The target is a DUF1553 domain-containing protein from Cytophagales.

Target sequence: MLNDPMVLESARVLAQRLSLEKTTGDEKIEKAFRLILCRTPKDRELKILRQYYAGEKETFVAIPKKAVNLLAVGETPQAKLADKPAAAALMQTIMMLYNLEETIML

Starting nanobody, numbered sequentially along the chain: QVQLVESGGGLVQAGGSLRLSCAASRSILGYNLGGWYRQAPGKQRELVADILLSRLIAYADSVKGRFTIARDNAKNTAYLQMNSLKPEDTAVYYCNAHDLGPSDDELWGQGTQVTVSS

Predicted starting complex, target first:
């Protein structure tokens, strides 16, 4: 389930690892998609995920404490991140990719 | 055969509203119902709104804030609420379902005409 603490911690760890790579946000979304769904995203899937990511990032930029709280979930030690709103938005995007994987697997 | 059937099109004055519906004849296992495209005469078909899962929503810039997409999975139906319509929204509107797997397979409706008079 998407509210499971273990699922949230998994998304955080992956988001933080990808956030440390010297790649663009779009490249991070595509890589997350490939890691979770084991295929390259279609252009329309990447477009919708980019729009979701951008909207979430705006929320976290507006209320940075939300990003800090989200990135603190779980017991795995946190990475030291320069852009917490971006990492939090990526974590939310990864959560949506987990949901998509669950839907496809049914 | 699964078929997508659009309804709700018609003639409306500028500033008016229409709600388009796209019903699938049966459950479309392995497909995501929720793409709305439009094509005006002499123009290329463009994606207007897209919904994947309940929360992944994208709109074309030209319709943001005016159009709202939704889906009712129990009814195998997608909806496009179109408010504050403008003459430039005049087009044939198509709904679409795409394969959730690796293929590029898509299902298309027949289209419904939306005409916005000035």
């Amino acid at each position: 389930m998407l509210n499971d603490p273990m699922v949230l911690e998994s998304a955080r760890v992956l988001a933080q690892r990808l956030s440390l790579e010297k790649t663009t946000g779009d490249e991070k979304i595509e890589k997350a998609f490939r890691l979770i769904l084991c295929r390259t995203p279609k252009d329309r899937e990447l477009k919708i995920l980019r729009q979701y990511y951008a909207g979430e990032k705006e929320t976290f930029v507006a209320i940075p404490k939300k990003a800090v709280n989200l990135l603190a979930v779980g017991e795995t030690p946190q990475a030291k991140l320069a852009d917490k709103p971006a990492a939090a938005a990526l974590m939310q995007t990864i959560m949506m990719l987990y949901n998509l994987e669950e839907t496809i697997m049914l | 055969q699964v078929q997508l059937v659009e309804s709700g099109g018609g003639l409306v004055q500028a500033g008016g509203s229409l709600r388009l519906s796209c019903a699938a004849s049966r459950s479309i296992l392995g497909y995501n119902l929720g793409g709305w495209y439009r094509q005006a005469p002499g123009k290329q078909r463009e994606l207007v709104a897209d919904i994947l899962l309940s929360r992944l929503i994208a709109y074309a810039d030209s319709v943001k804030g005016r159009f709202t997409i939704a889906r009712d999975n129990a009814k195998n139906t997608a909806y496009l609420q179109m408010n504050s319509l403008k003459p430039e929204d005049t087009a044939v509107y198509y709904c679409n379902a795409h394969d959730l797997g690796p293929s590029d397979d898509e299902l298309w409706g027949q289209g419904t005409q939306v005409t916005v008079s000035s």

All structures and outcomes here are computed predictions, untested by experiment.

## Mutant 1: positions 50 and 51

The first replacements in the binder are aspartate 50 to asparagine and isoleucine 51 to valine, both in CDR2. Asp50 forms a salt bridge with target Arg44 and rests against target Ile48, which Ile51 only grazes.

Against the starting design, our first baseline, the predicted advantage goes to the baseline. The mutant has no reliable pose. Losing the negative charge opposite Arg44 is a plausible cause, though the replacements are not separated.

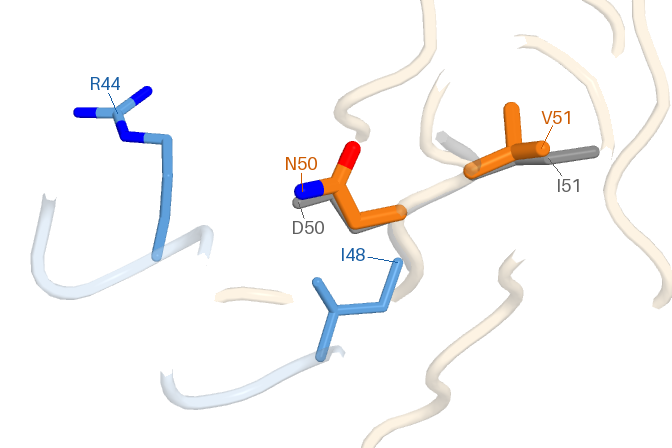
Aspartate 50 to asparagine and isoleucine 51 to valine near Arg44 and Ile48, with old side chains gray, new ones orange and target residues blue. Dashes in these pictures mark polar contacts in a single prediction; a bond that most other predictions lack is treated as absent in the text.

## Mutant 2: positions 29, 32 and 58

This mutant changes leucine 29 to serine, asparagine 32 to arginine and alanine 58 to serine. The first two, in CDR1, have no consistent target contact, while Ala58 lies against target Ile48.

The mutant is predicted to be the stronger binder and becomes the baseline. Ser58 keeps the Ile48 contact and hydrogen-bonds to target Gln51, Arg32 bonds to target Thr103, and Ser29 stays unengaged. Binder Leu52 trades target Leu100 for Glu45, and binder Tyr37 and Asn96 lose their hydrogen bonds to target Arg44. The new polar contacts may outweigh these losses, but no single replacement can be credited.

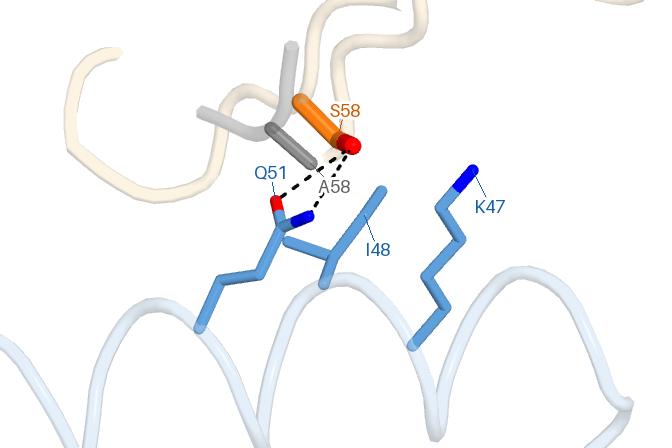
Alanine 58 to serine, with target Lys47, Ile48 and Gln51.

## Mutant 3: position 55

Next comes arginine 55 to glutamate. This CDR2 arginine only brushes target Tyr52 and Met96.

Predicted binding deteriorates sharply, and no dependable pose emerges. Such light contacts do not explain the loss, although the charge reversal may contribute.

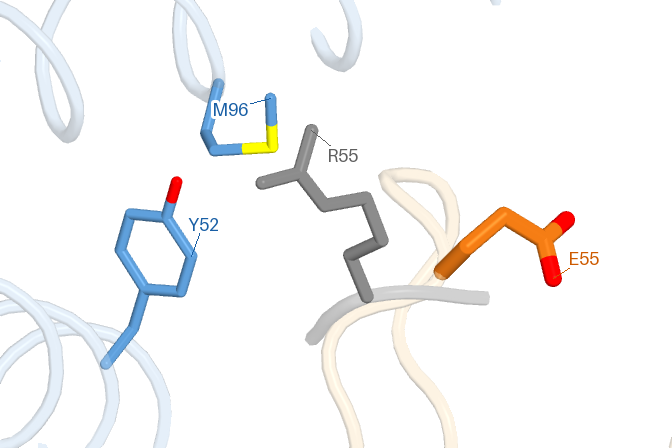
Arginine 55 to glutamate, laid onto the baseline's pose beside target Tyr52 and Met96.

## Mutant 4: positions 55, 58 and 101

Here we change arginine 55 to tyrosine, serine 58 to asparagine and glycine 101 to glutamate. Arg55 skims target Tyr52 and Met96, Ser58 engages target Ile48 and Gln51, and the backbone of Gly101, in CDR3, bonds to target Lys42.

These replacements greatly weaken predicted binding, leaving the pose uncertain. Any of them could be responsible, since each alters a residue facing the target.

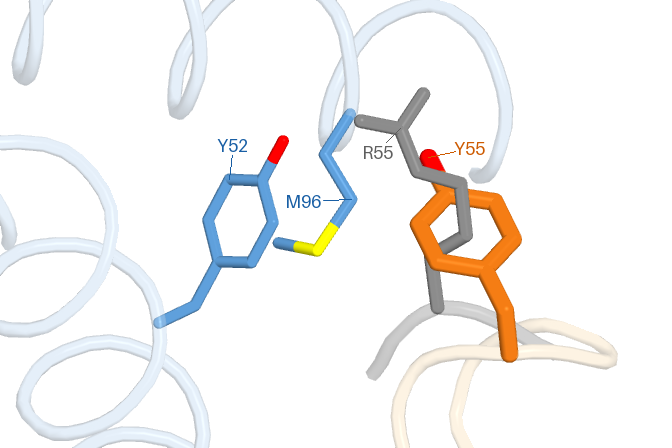
Arginine 55 to tyrosine, with target Tyr52 and Met96.

## Mutant 5: position 98

The replacement is histidine 98 to serine, in CDR3. His98 presses against target Arg44 and hydrogen-bonds to it.

Compared with the baseline, the mutant has a large predicted advantage and takes its place. Ser98 hardly reaches Arg44, but framework Tyr37 regains its hydrogen bond to that arginine and packs against it. Binder Arg32 leaves target Thr103 and sits near Arg44, despite their like charges. A small, neutral side chain probably gives Arg44 room to settle against the framework.

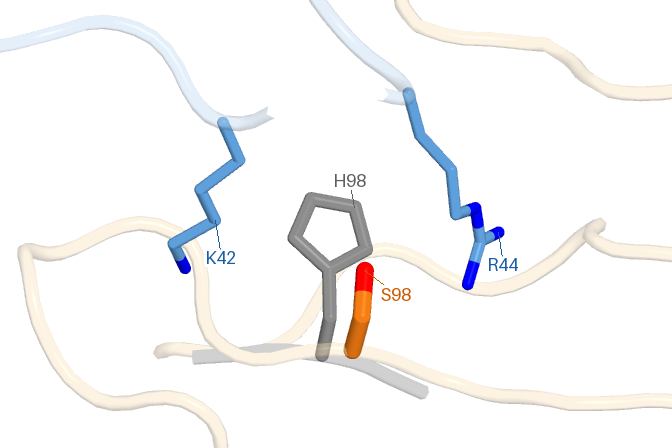
Histidine 98 to serine, with target Lys42 and Arg44.

## Mutant 6: position 55

This mutant carries arginine 55 to isoleucine. In the current baseline, Arg55 lies against target Met96.

It is predicted to be a much weaker binder, with no settled pose. Isoleucine might seem a natural partner for methionine, yet it fails as glutamate does. Arginine's reach or positive charge may be what matters.

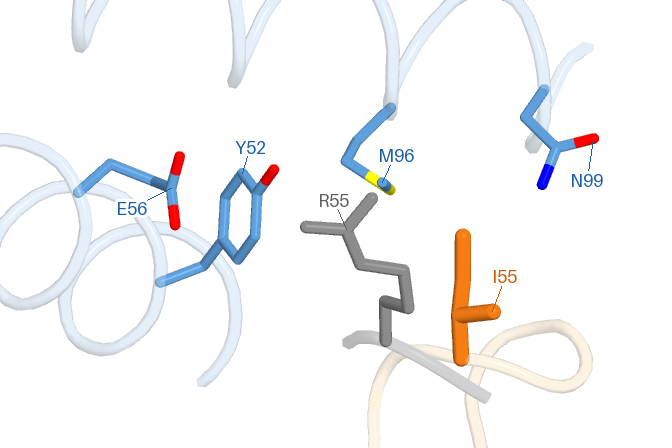
Arginine 55 to isoleucine, with target Tyr52, Glu56, Met96 and Asn99.

## Mutant 7: positions 32, 51 and 55

We combine arginine 32 to glutamate, isoleucine 51 to alanine and arginine 55 to isoleucine. The old residues sit near target Arg44, graze target Ile48 and contact target Met96, respectively.

Modelled binding falls steeply, and the pose is unresolved. Ile55 does this alone, so we learn only that the other replacements, including an opposite charge for Arg44, do not rescue it.

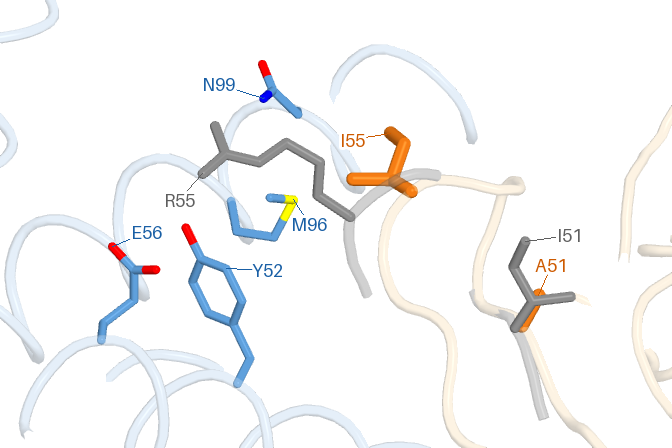
Arginine 55 to isoleucine and isoleucine 51 to alanine, with target Tyr52, Glu56, Met96 and Asn99.

## Mutant 8: positions 50, 100 and 103

The replacements are aspartate 50 to tryptophan, leucine 100 to tryptophan and serine 103 to glutamine. Asp50 pairs with target Arg44. Binder Leu100 touches target Ile104 and bonds through its backbone to target Arg39, as Ser103 does to target Lys42.

Together they greatly reduce predicted binding. Both backbone bonds survive, and Trp100 adds contact with the target's Leu100. Trp50 lies against target Arg44 and Ile48, but the salt bridge is gone, and framework Tyr37 and Leu47 no longer pack against Arg44. Disruption around that arginine is the likeliest cause.

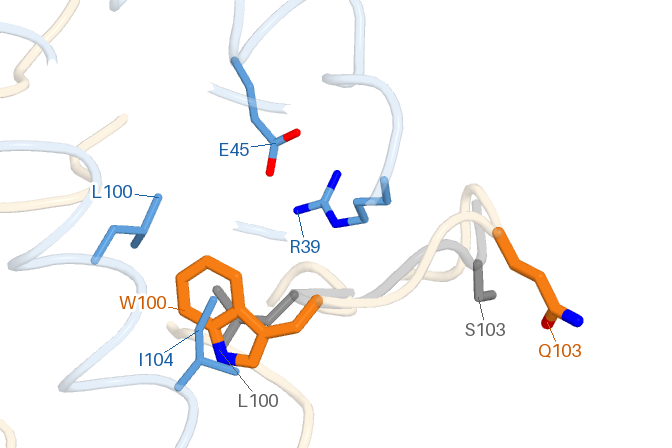
Leucine 100 to tryptophan and serine 103 to glutamine, with target Arg39, Glu45, Leu100 and Ile104.

## Mutant 9: positions 52, 59 and 100

Now we change leucine 52 to isoleucine, tyrosine 59 to glutamine and leucine 100 to glutamate. Leu52 nestles against target Ile48 and Leu100, Tyr59's backbone bonds to target Gln51, and binder Leu100 meets target Arg39 and Ile104.

The prediction strongly favors the baseline, and the mutant cannot be placed reliably. A charge beside Ile104 or altered branching at position 52 could spoil hydrophobic packing.

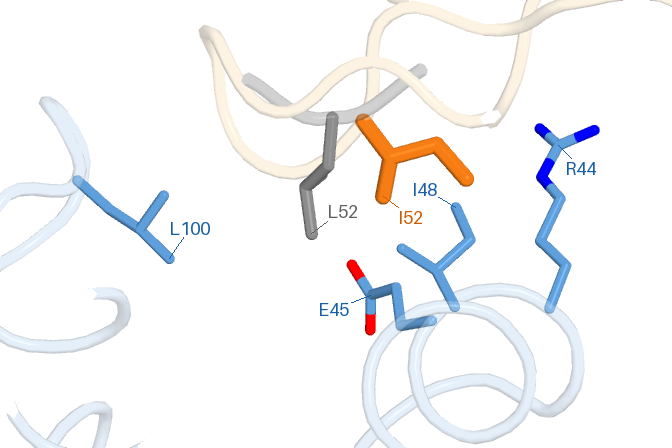
Leucine 52 to isoleucine, with target Arg44, Glu45, Ile48 and Leu100.

## Mutant 10: position 100

This mutant has leucine 100 to tyrosine alone. The leucine covers target Ile104 and makes a backbone bond to target Arg39.

It is predicted to bind about as well as the baseline, which we keep. Tyr100 preserves both contacts, suggesting that a ring can supply the same nonpolar surface without adding much.

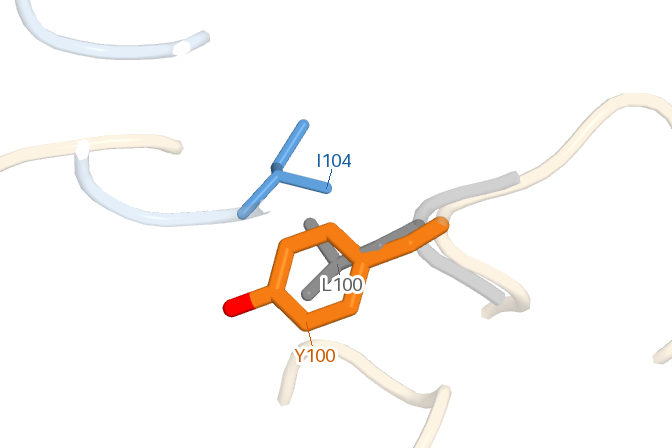
Leucine 100 to tyrosine, with target Ile104.

## Mutant 11: positions 59, 100 and 101

We try tyrosine 59 to phenylalanine, leucine 100 to lysine and glycine 101 to isoleucine. Their backbones bond to target Gln51, Arg39 and Lys42, respectively, and the leucine also touches target Ile104.

Computed binding worsens greatly, with no credible pose. Lysine may be repelled by Arg39, or isoleucine may prevent a loop shape that glycine allows.

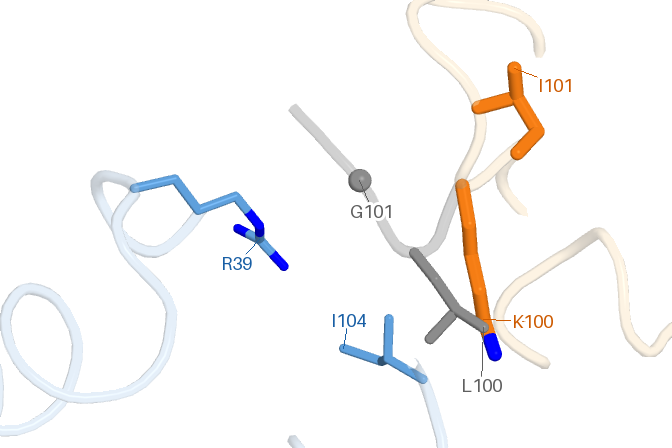
Leucine 100 to lysine and glycine 101 to isoleucine, laid onto the baseline's pose beside target Arg39 and Ile104.

## Mutant 12: positions 50, 98 and 102

The replacements are aspartate 50 to glycine, serine 98 to glycine and proline 102 to valine. Asp50 pairs with target Arg44, Ser98 skims it, and Pro102 leans on target Arg39.

This combination severely weakens predicted binding, and the pose is undetermined. Removing the salt bridge while making CDR3 more flexible may account for it.

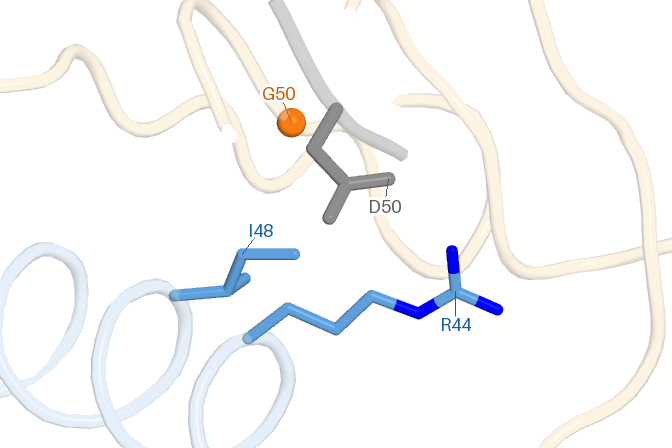
Aspartate 50 to glycine, with target Arg44 and Ile48.

## Mutant 13: positions 32, 98 and 102

Here we change arginine 32 to asparagine, serine 98 to aspartate and proline 102 to serine. Arg32 and Ser98 lie near target Arg44, and Pro102 contacts target Arg39.

The baseline holds a wide predicted advantage. Asp98 forms salt bridges with target Lys42 and Arg44 but approaches the like-charged target Glu45, while Asn32 and Ser102 make no steady contact. Binder Tyr37 and Leu47 stop packing against Arg44, and binder Asp99 loses a salt bridge to Lys42. The new pairings may simply displace better ones.

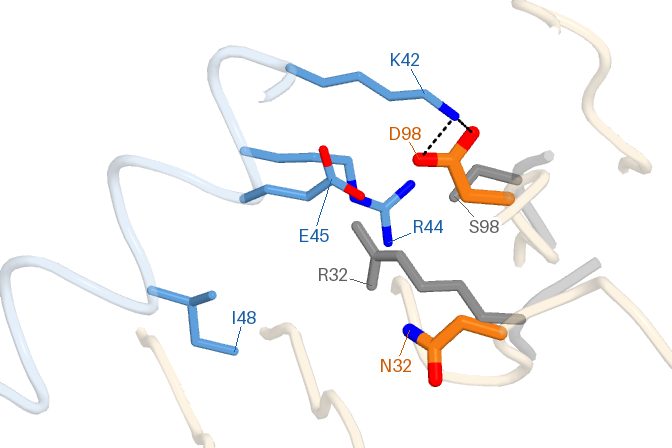
Serine 98 to aspartate and arginine 32 to asparagine, with target Lys42, Arg44, Glu45 and Ile48.

## Mutant 14: positions 54 and 99

This mutant pairs serine 54 to proline with aspartate 99 to serine. Ser54 has no consistent target contact, whereas Asp99 holds target Lys42 through a salt bridge and a backbone bond.

It is the stronger binder in the prediction and becomes the baseline. Ser99 keeps only the backbone bond, and Pro54 remains unengaged, so the contacts do not explain the gain. Proline may stiffen CDR2, but its effect is not isolated.

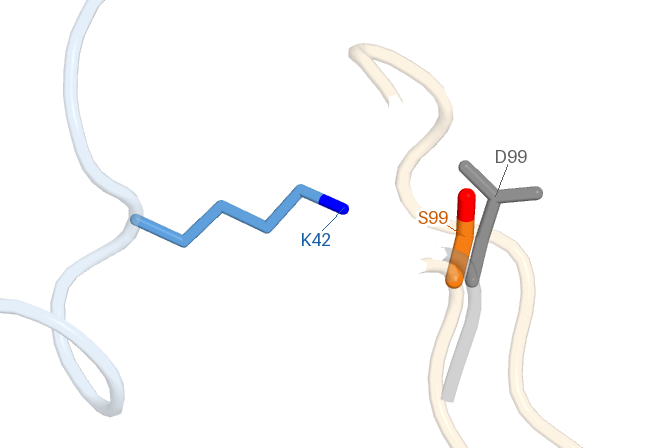
Aspartate 99 to serine, with target Lys42.

## Mutant 15: positions 50, 59 and 101

We change aspartate 50 to leucine, tyrosine 59 to arginine and glycine 101 to leucine. Asp50 engages target Arg44 and Ile48, while the other two make backbone bonds to target Gln51 and Lys42.

Predicted binding drops sharply, and no trustworthy pose is found. Leucine cannot supply the salt bridge at 50 and may constrain the loop at 101.

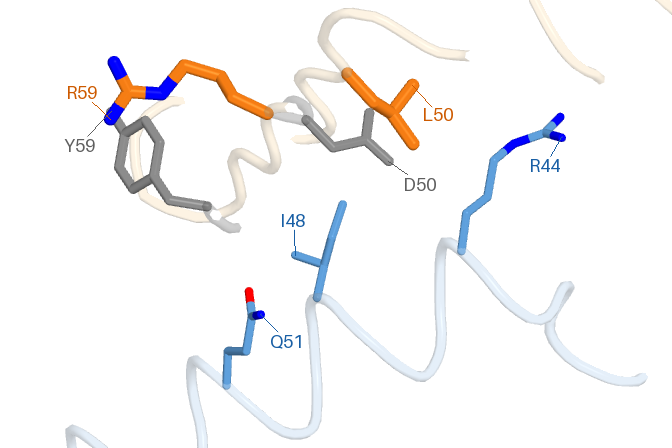
Aspartate 50 to leucine and tyrosine 59 to arginine, with target Arg44, Ile48 and Gln51.

## Mutant 16: positions 35 and 101

The replacements are glycine 35 to arginine and glycine 101 to tyrosine. Gly35 lightly touches target Arg44, and Gly101's backbone bonds to target Lys42.

They greatly impair modelled binding, leaving no clear pose. Either bulky side chain could crowd the interface, and Arg35 would also bring positive charge toward Arg44.

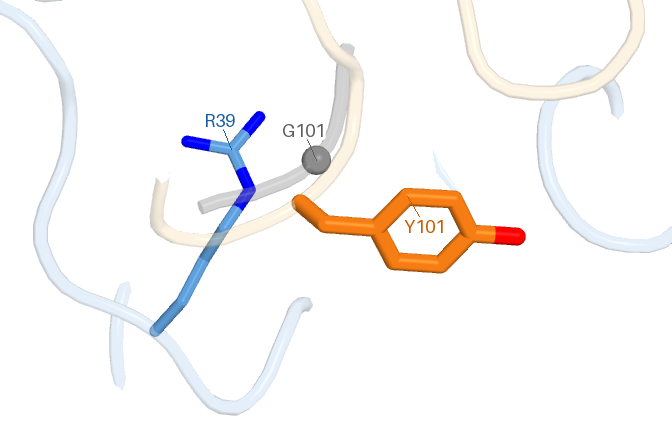
Glycine 101 to tyrosine, with target Arg39.

## Mutant 17: positions 98 and 104

Next are serine 98 to aspartate and aspartate 104 to phenylalanine. The old residues only graze target Arg44 and Lys42, respectively.

The predicted comparison goes heavily to the baseline. Phe104 stays marginal, and Asp98 forms a salt bridge with Arg44 while binder Glu106 loses its own. Again, aspartate here seems to compete with existing partners.

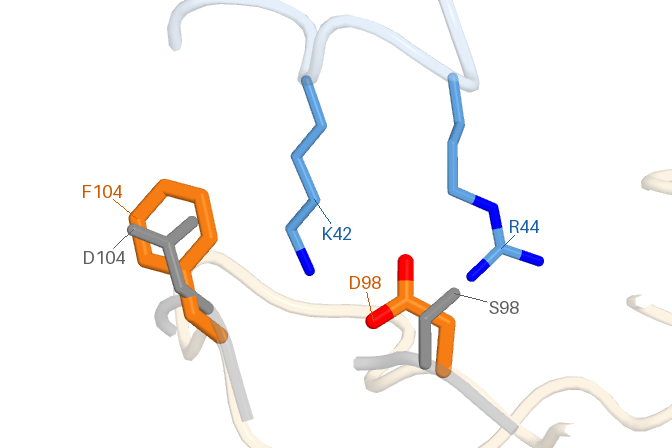
Serine 98 to aspartate and aspartate 104 to phenylalanine, with target Lys42 and Arg44.

## Mutant 18: positions 32, 98 and 102

This mutant carries arginine 32 to asparagine, serine 98 to histidine and proline 102 to serine. Arg32 and Ser98 border target Arg44, and Pro102 rests on target Arg39.

It is predicted to be the weaker binder. Asn32 disengages, Ser102 hardly touches Arg39, and His98 packs against Arg44 as framework Tyr37 and Leu47 cease to. New hydrogen bonds from binder Ser29 and Gly101 to target Leu106 and Arg39 evidently do not compensate. This fits the idea that histidine crowds Arg44.

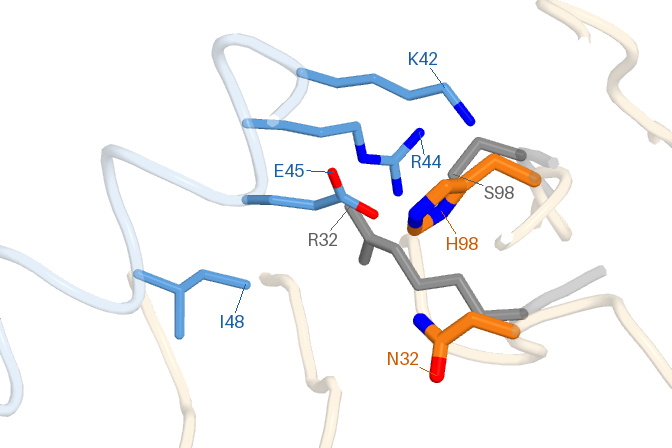
Serine 98 to histidine and arginine 32 to asparagine, with target Lys42, Arg44, Glu45 and Ile48.

## Mutant 19: positions 102 and 106

We change proline 102 to tyrosine and glutamate 106 to aspartate. Pro102 contacts target Arg39, and Glu106 forms a salt bridge with target Arg44.

Predicted binding declines. Tyr102 finds no steady partner, and the shorter Asp106 pairs with target Lys42 instead. Binder Tyr59, Leu100 and Gly101 lose their backbone bonds to the target, suggesting that the loops have shifted.

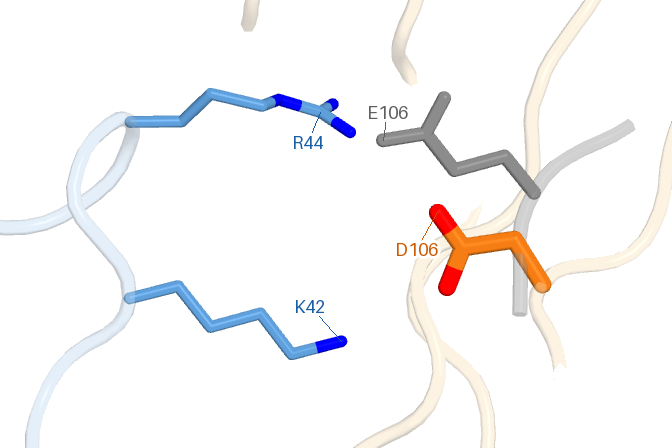
Glutamate 106 to aspartate, with target Lys42 and Arg44.

## What this target wants

The best design is mutant 14, which carries Ser29, Arg32, Pro54, Ser58, Ser98 and Ser99. It has a confidently modelled interface and is predicted to bind far better than the starting nanobody.

Final sequence: QVQLVESGGGLVQAGGSLRLSCAASRSISGYRLGGWYRQAPGKQRELVADILLPRLISYADSVKGRFTIARDNAKNTAYLQMNSLKPEDTAVYYCNASSLGPSDDELWGQGTQVTVSS

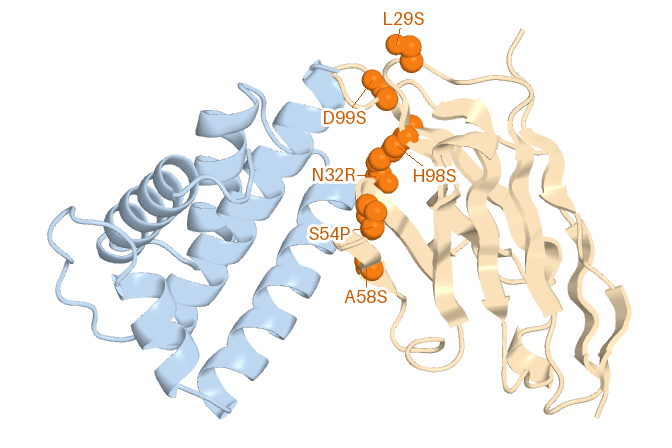
The final complex, with the target pale blue, the binder pale orange and side chains that differ from the start as orange spheres.

The predictions favor a well-fitted pocket for target Arg44. Binder Asp50 and Glu106 supply negative charge, Tyr37 and Asn96 provide hydrogen bonds, and Tyr37 and Leu47 pack against it. Position 98 does best with a small, neutral serine, the only replacement shown to help by itself.

Along the target's helices, they favor hydrophobic CDR2 side chains. Binder Leu52, Leu53 and Leu56 cover a patch that includes target Ile48, Tyr52, Met96 and Leu100, while binder Ser58 and the Tyr59 backbone bond to target Gln51. Arg55 is worth keeping despite its modest contacts.

At target Arg39 and Lys42, they favor backbone hydrogen bonds from CDR3, with Gly101 and Pro102 retained and leucine or tyrosine at binder position 100 against target Ile104.

They disfavor removing Asp50, enlarging Gly101, placing a charge at 100 or putting aspartate at 98, although these changes appear only alongside others. An added salt bridge is no assurance of better predicted binding when it disturbs the contacts already surrounding target Arg44.